The binding site on this tetratricopeptide repeat protein from Cyanophyceae posed a problem of mixed chemistry. Its helices displayed aliphatic and aromatic side chains among charged ones, so a partner had to cover nonpolar surface without stranding polar groups away from water.

The target sequence was: MSQQLPSITLQTSTAQMALSLLESGNYHQALQVFQQVADRDRTLDDSVNQAVCLLHLDQPEAALEICNQTLELSAAHPQAWLFKGVALYRLGQYDEAYACYAQAAAIADQQTPHPTQRPWARCWQALKTVTKRFSA

The starting design, a three-helix minibinder of 66 residues, was: SAAEKLMREAVEELLEPAKRKLKKGEIDSEKASEILSKLLEAAAAFLSNGGSEEEIEKLAKFLAKQ

In silico complex, binder last:
Amino acid sequence: MSQQLPSITLQTSTAQMALSLLESGNYHQALQVFQQVADRDRTLDDSVNQAVCLLHLDQPEAALEICNQTLELSAAHPQAWLFKGVALYRLGQYDEAYACYAQAAAIADQQTPHPTQRPWARCWQALKTVTKRFSA
Amino acid sequence: SAAEKLMREAVEELLEPAKRKLKKGEIDSEKASEILSKLLEAAAAFLSNGGSEEEIEKLAKFLAKQ
């Protein structure tokens, strides 16, 4: 035995199968597999990935419920805040969505205090370009 | 990634109505800037939490084309 295969063992979890389907664009199949993950085995990332599925399937109410449950377990999960905001926006609750986006950004900012070489600078410059077109 | 694709769709959903409303004079540039600032906050949160440098560059290029 000359090789070690720790990431492709027969112990691949149901959640890993669901994630693979999600990343392949098989959102309905991914959701069905995510629903099979037992609560005791479910991570916060599994719940966030299920919410991503639901948003791709245009089910923002169900995504919002899962994001809220995730945030009850960890209020410091920036992607749960982000996708809660996406769900709320699609439900027409714009002020609440913006508050969620701000919370996600605040948590991420606390984790990365040095903005000078941040990937955000490129996104901010791109957004300023788009905003400039609105003003002209 | 599926999360990146969803974020791009969310950006497009925010930008298209705002562009339309600004052209029609239904919102002013201050309101449009507020909407885009909230979008930047959301994109920054996504990129900080798991985006690779490649995904960040793709998103920045996407935003620049809007």

All structures and outcomes described here were predicted by a model, and binding was never measured. In each trial a script changed binder residues in the working design, the best one so far, and the variant was compared with it.

The first trial made L59->V in helix 3, where the leucine had no stable contact with the target. It was computed to be unfavorable, and the binder could not be placed reliably. Interface contacts did not explain this, although valine may have suited the helix less well.

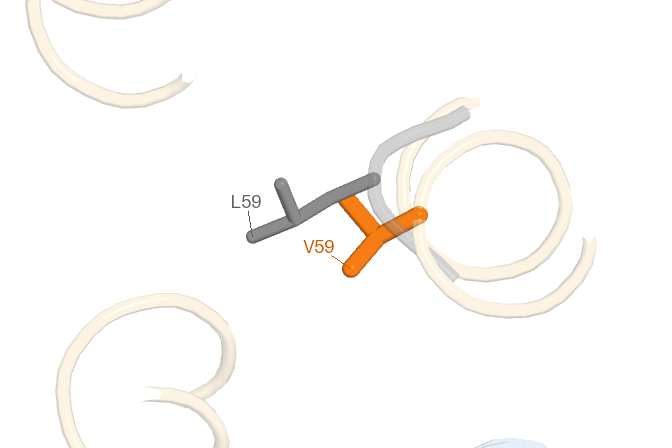
L59->V is shown with the old side chain gray and the new one orange; target residues, blue in other close-ups, are too distant to be drawn. The close-ups each come from a single predicted structure, whose polar contacts are dashed; the description keeps to bonds found in a majority of the models.

In E9->L/A64->S, the helix 1 glutamate had formed a salt bridge with target R90, and the helix 3 alanine a backbone hydrogen bond with target R133. The pair was computed to be unfavorable and gave no dependable complex. Losing the charge pair was a plausible cause, but the two effects could not be separated.

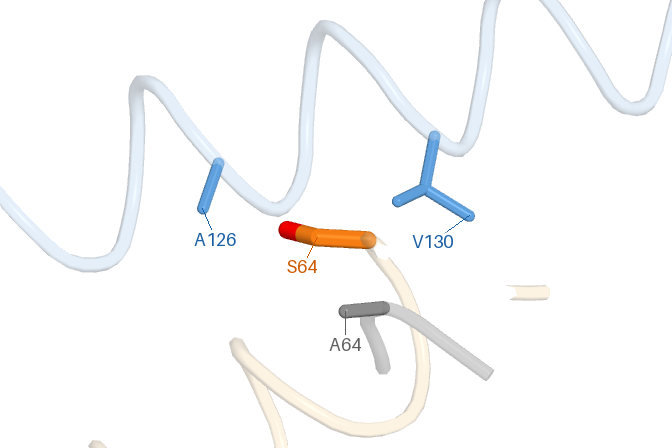
A64->S is shown with target A126 and V130.

K5->P replaced a helix 1 lysine that rested against target H56. The change was computed to be unfavorable, leaving the binding mode uncertain. Proline lacks an amide hydrogen and restricts the backbone, so it may have distorted the start of the helix.

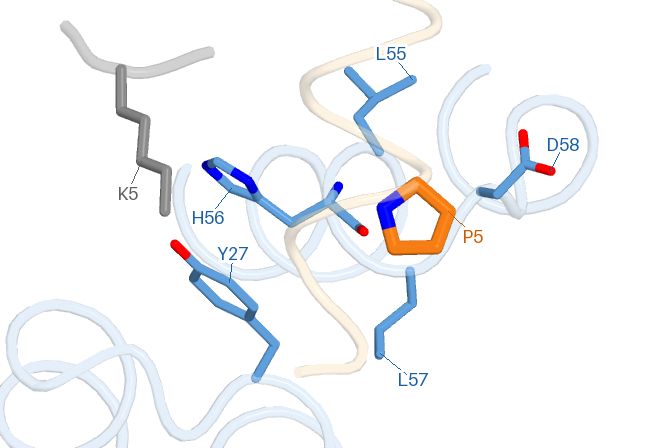
K5->P is overlaid on the earlier pose, near target Y27, L55 and H56.

Serine 29 of helix 2 lay against target S135 before S29->H. This trial was computed to be unfavorable and produced no trustworthy placement, perhaps because an imidazole ring needed more room than the site offered.

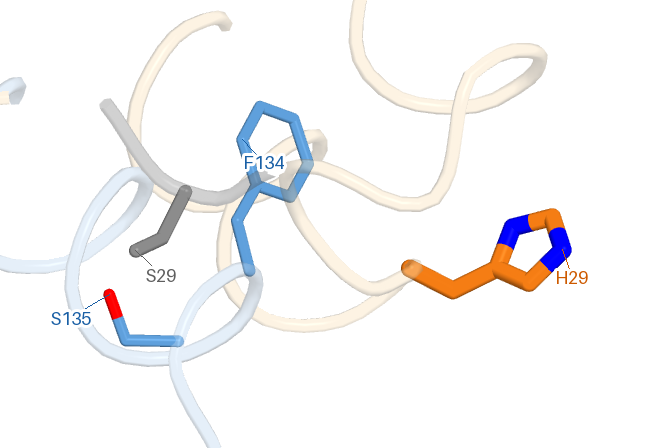
S29->H is overlaid on the earlier pose, beside target F134 and S135.

E13->K/L63->E altered a helix 1 glutamate paired with target R90 and a helix 3 leucine that grazed target C123, A126 and V130. Together they were computed to be unfavorable, with no reliable complex. Either repulsion between lysine and arginine or a carboxylate on nonpolar surface could have been responsible.

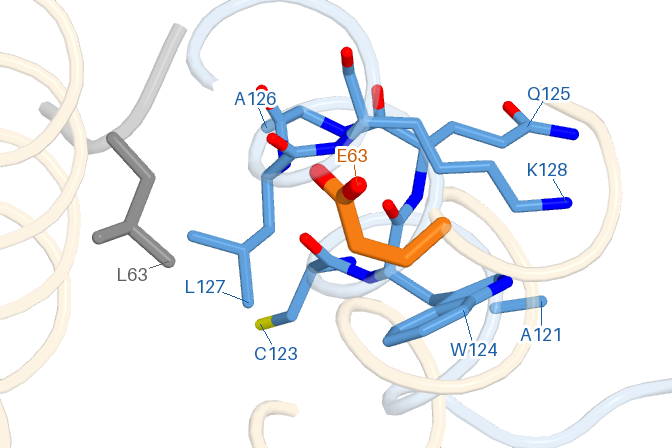
L63->E is overlaid on the earlier pose, near target C123, A126 and L127.

E9->A/A32->E involved the glutamate bridged to target R90 and a helix 2 alanine lying on target F134. The combination was computed to be unfavorable, and its docking was uncertain. As with leucine at position 9, the acid was gone, though pressing a new charge against a phenyl ring may also have been costly.

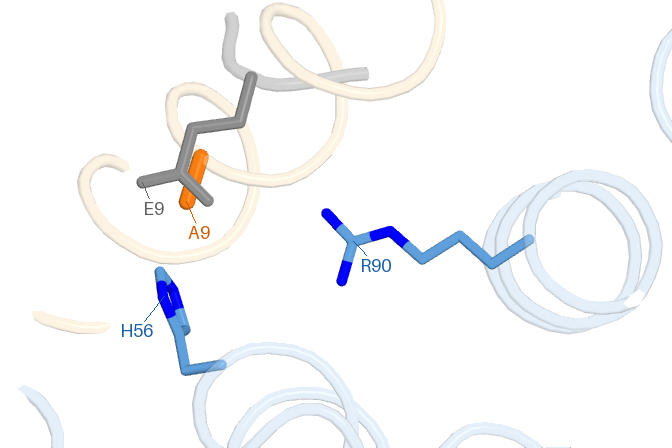
E9->A is overlaid on the earlier pose, with target H56 and R90.

L36->V shortened a helix 2 side chain nestled among target L127, T131 and F134. Computed to be unfavorable, the variant had no well-defined position on the target. Valine probably lacked the reach to fill this patch, and its beta branching suits helices less well.

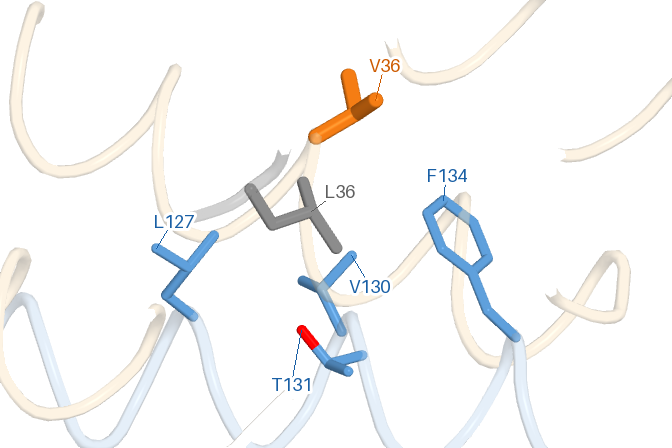
L36->V is overlaid on the earlier pose, among target L127, V130, T131 and F134.

K19->Y exchanged a helix 1 lysine that leaned on target F134. It was computed to be unfavorable, and no credible arrangement emerged. Aromatic rings can stack, but a rigid tyrosine may have fitted less easily than lysine's flexible chain.

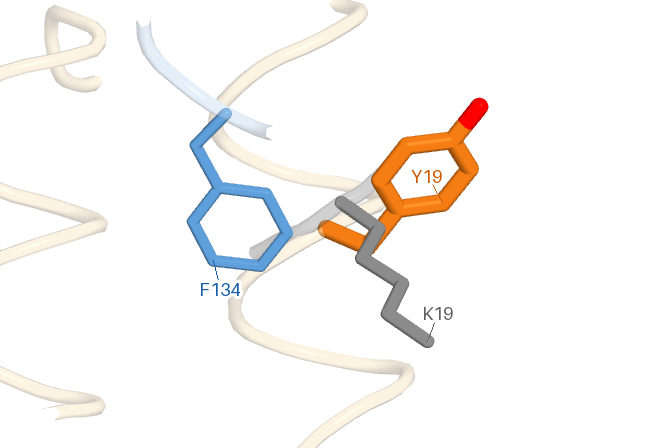
K19->Y is overlaid on the earlier pose, beside target F134.

K5->H returned to the lysine against target H56. Histidine was computed to be unfavorable, leaving the complex unresolved. Since two dissimilar replacements had fared poorly, the length or charge of lysine itself seemed to matter.

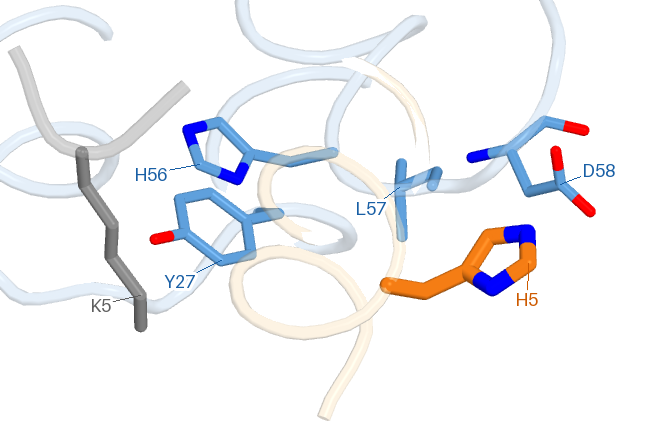
K5->H is overlaid on the earlier pose, near target Y27, H56 and D58.

M7->L/P17->R changed two helix 1 residues of the still unaltered starting design: a methionine touching target L82 and a proline without a lasting partner. The pair was computed to be strongly favorable and entered the working design. L7 met target L82 and F83, while R17 lay against target Y89 and Y94. Binder L14, L15 and L40 gained packing on target Y98, V130 and W120, respectively, although the salt bridge from E13 to target R90 was among the contacts lost. Removing proline may have relaxed the helix, and both new side chains suited aromatic neighbors, but neither change could be credited alone.

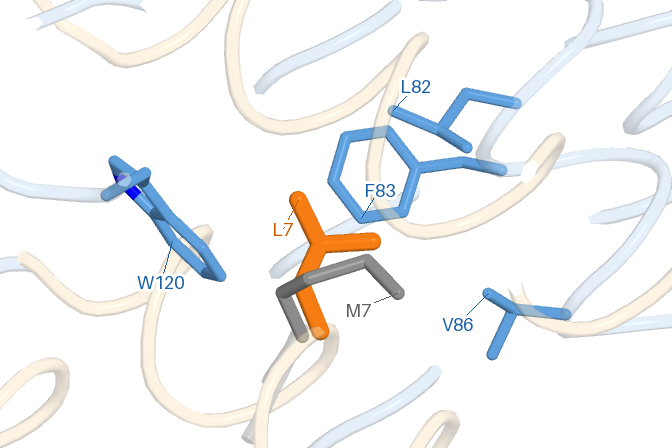
M7->L is shown with target L82, F83, V86 and W120.

Before K38->F/F46->V, both in helix 2, the lysine touched target A102 and the phenylalanine target P78, Q79 and A108. The trial was computed to be strongly unfavorable. Neither new residue held a contact, the binder shifted, and its L40 and L59 left target W120. Either change might have unseated the helix.

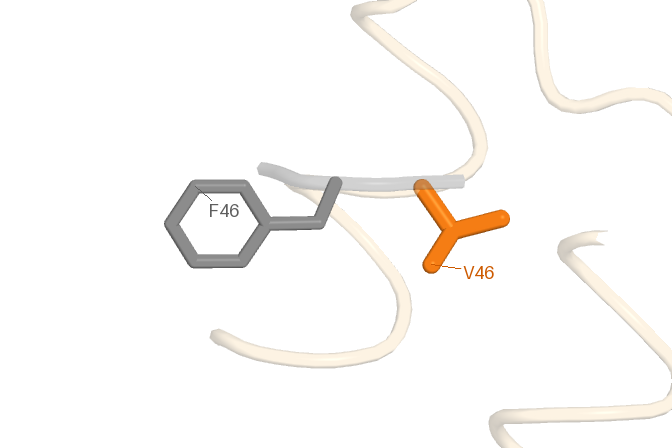
F46->V is shown with the old binder overlaid on the new pose and no target residue near enough to draw.

A2->F/L6->M lay early in helix 1. The alanine had touched target L22 and made backbone hydrogen bonds to E23 and H56, while the leucine sat among target V52, L55, H56 and F83. These changes were computed to be strongly unfavorable, with no reliable placement. Crowding by the phenyl ring seemed plausible, though methionine could have contributed.

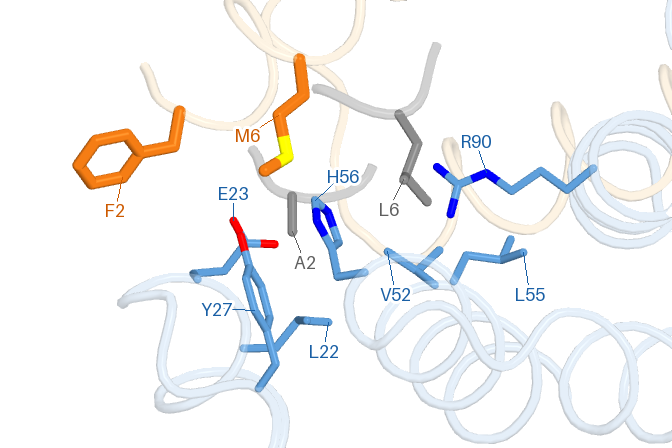
A2->F/L6->M is overlaid on the earlier pose, near target L22, E23, V52, L55 and H56.

Binder L22, in helix 1, rested on target F134 before L22->Y. The change was computed to be roughly neutral and was not kept. Tyrosine preserved that packing and hydrogen-bonded to the backbone of target F134 and S135. These bonds may only have repaid the cost of taking its hydroxyl out of water.

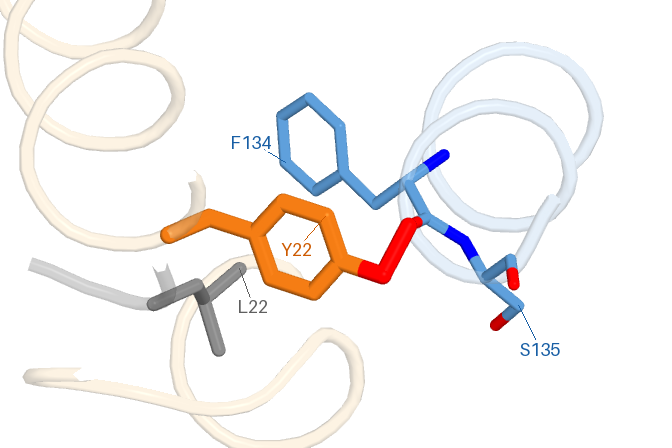
L22->Y is shown with target F134 and S135.

F46->N replaced the ring at the end of helix 2 that contacted target P78, Q79 and A108. It was computed to be favorable and was carried forward. Asparagine stayed against P78 and formed a backbone hydrogen bond with Q79, while binder L47 settled onto target Q79, L82 and F83. A compact polar residue may have suited this helix end. Small size alone was a doubtful explanation, given the earlier valine variant, although that had carried a second change.

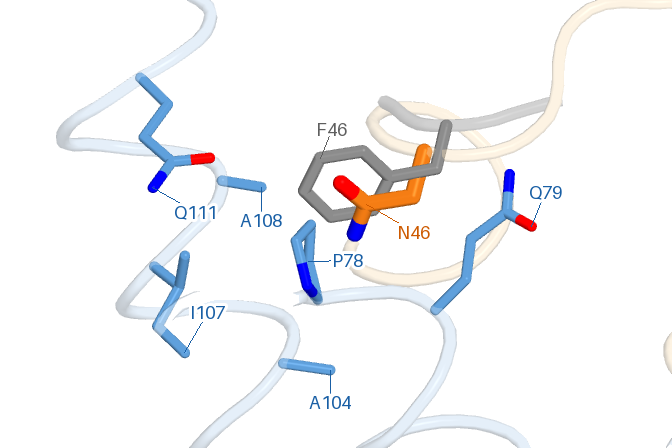
F46->N is shown with target P78, Q79, A104 and A108.

L14->I/S37->M altered a helix 1 leucine on target Y98 and a helix 2 serine on target W124. The result was computed to be strongly unfavorable. I14 moved to target Y89 and Y101, and M37 touched target W124 and L127, but binder E13 lost its backbone hydrogen bond to Y89 and A42 left target A104. The new packing, from either change, may have come at the expense of the overall fit.

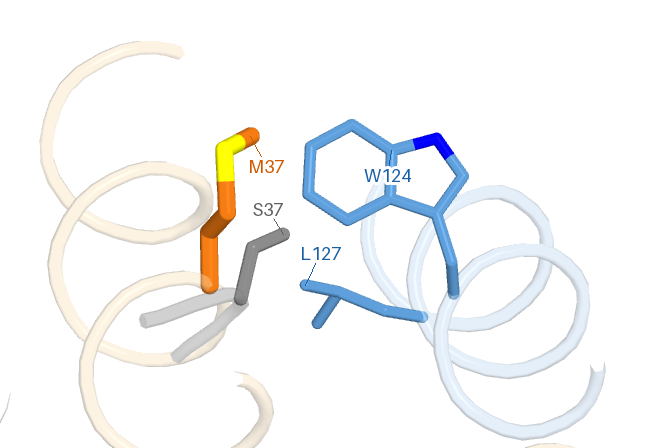
S37->M is shown with target W124 and L127.

S52->M fell in the loop before helix 3, where serine had no persistent target partner. It was computed to be strongly unfavorable. Methionine found no partner either, and binder L15 and L22 separated from target F134. The effect was presumably indirect, perhaps through loss of a serine cap on the helix.

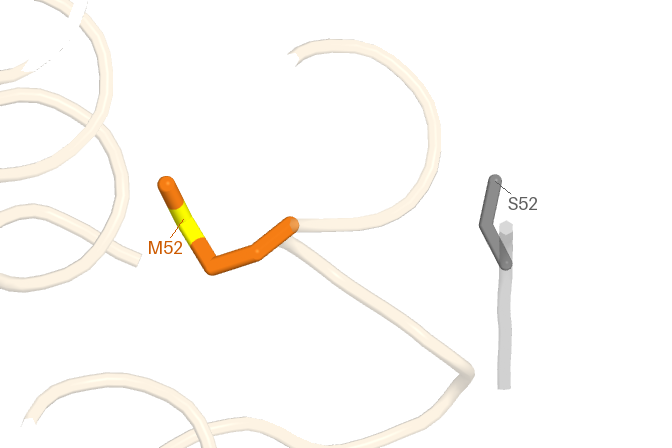
S52->M is shown with the old binder overlaid on the new pose and no target residue within drawing range.

E30->K reversed a helix 2 charge that did not consistently engage the target. The reversal was computed to be strongly unfavorable. Lysine also stayed free, yet binder E41 lost target A105 and L47 lost target Q79 and L82. Local contacts offered no explanation, though charge balance within the binder may have mattered.

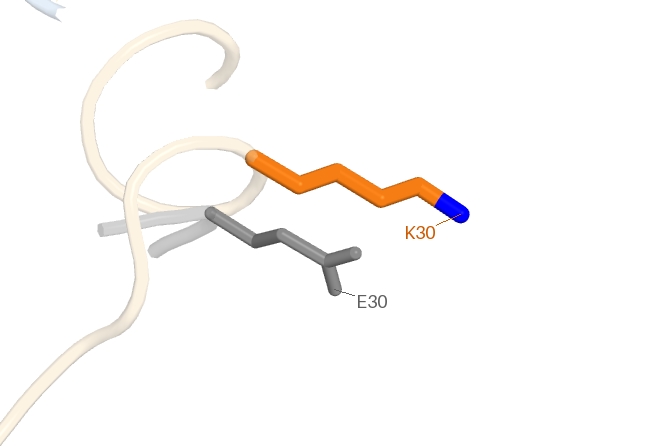
E30->K is shown with no target residue close enough to draw.

L6->I put an isomer in place of the helix 1 leucine among target V52, L55, H56 and F83. Its effect was computed to be about neutral, so the working design retained leucine. Isoleucine traded target V52 for V86, suggesting some tolerance of aliphatic shape. Binder L47 lost its packing on target Q79, L82 and F83, which therefore seemed dispensable here.

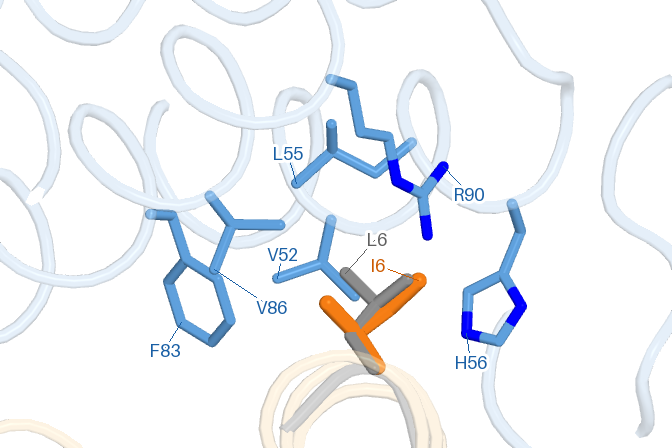
L6->I is shown with target V52, L55, H56, F83 and V86.

In E13->Q/L36->I, the glutamate had made a backbone hydrogen bond to target Y89, and the leucine had touched target L127 and F134. The pair was computed to be strongly unfavorable. Q13 lay against target Y89 and hydrogen-bonded to Y101, while I36 kept only L127. The binder shifted, drawing L7 off target F83 and L15 off target V130. Together with the valine result, this hinted that position 36 tolerated beta branching poorly, although glutamine could have driven the shift.

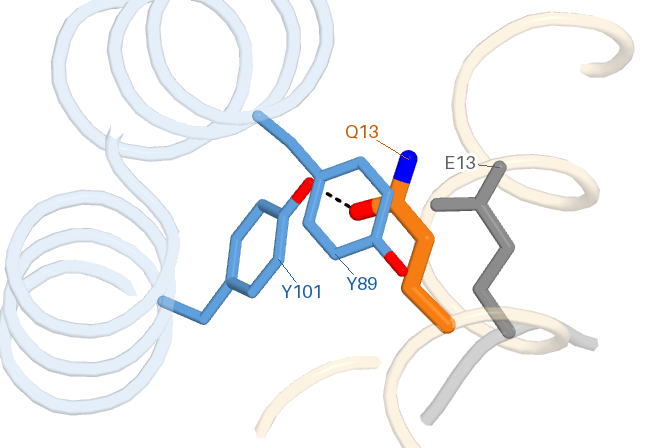
E13->Q is shown with target Y89 and Y101, the old binder overlaid on the new pose.

The best design carried M7->L/P17->R/F46->N and was computed to be strongly favorable relative to the start, with a confidently predicted interface. Its sequence was: SAAEKLLREAVEELLERAKRKLKKGEIDSEKASEILSKLLEAAAANLSNGGSEEEIEKLAKFLAKQ

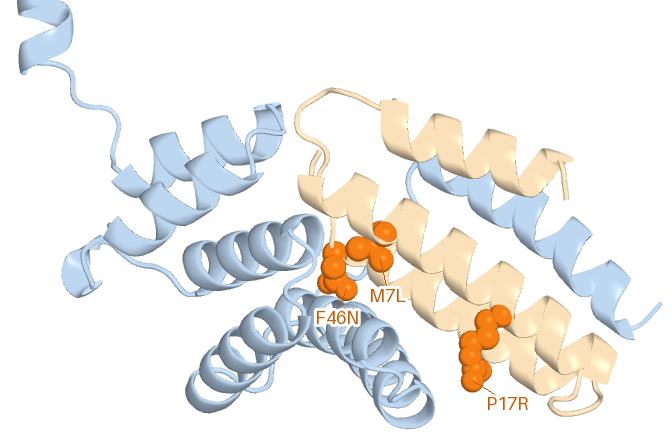
The final complex is shown with the target pale blue, the binder pale orange and the side chains that differ from the start as orange spheres.

Overall, the predictions favored aliphatic packing bordered by polar contacts. In helix 1, this meant leucine or isoleucine at position 6 against target L55, H56 and F83, and L7 on target L82 and F83 together with R17 among target Y89, Y94 and Y98. Lysine was preferred at position 5, and E9 retained its salt bridge to target R90. In helix 2, the favored design placed L36 on target L127 and F134, L40 against target W120 and W124, and a small polar asparagine at 46 beside target P78 and Q79. Helix 3 added nonpolar contacts around target C123 and paired E57 with target R122.

The predictions argued against proline at position 5, beta branching at 36 and 59, and rings at 19 and 29. Paired changes gave weaker evidence against bulk at 2 and acids at 32 and 63. Binder S52 and E30 were also best retained, even though neither held a steady contact with the target.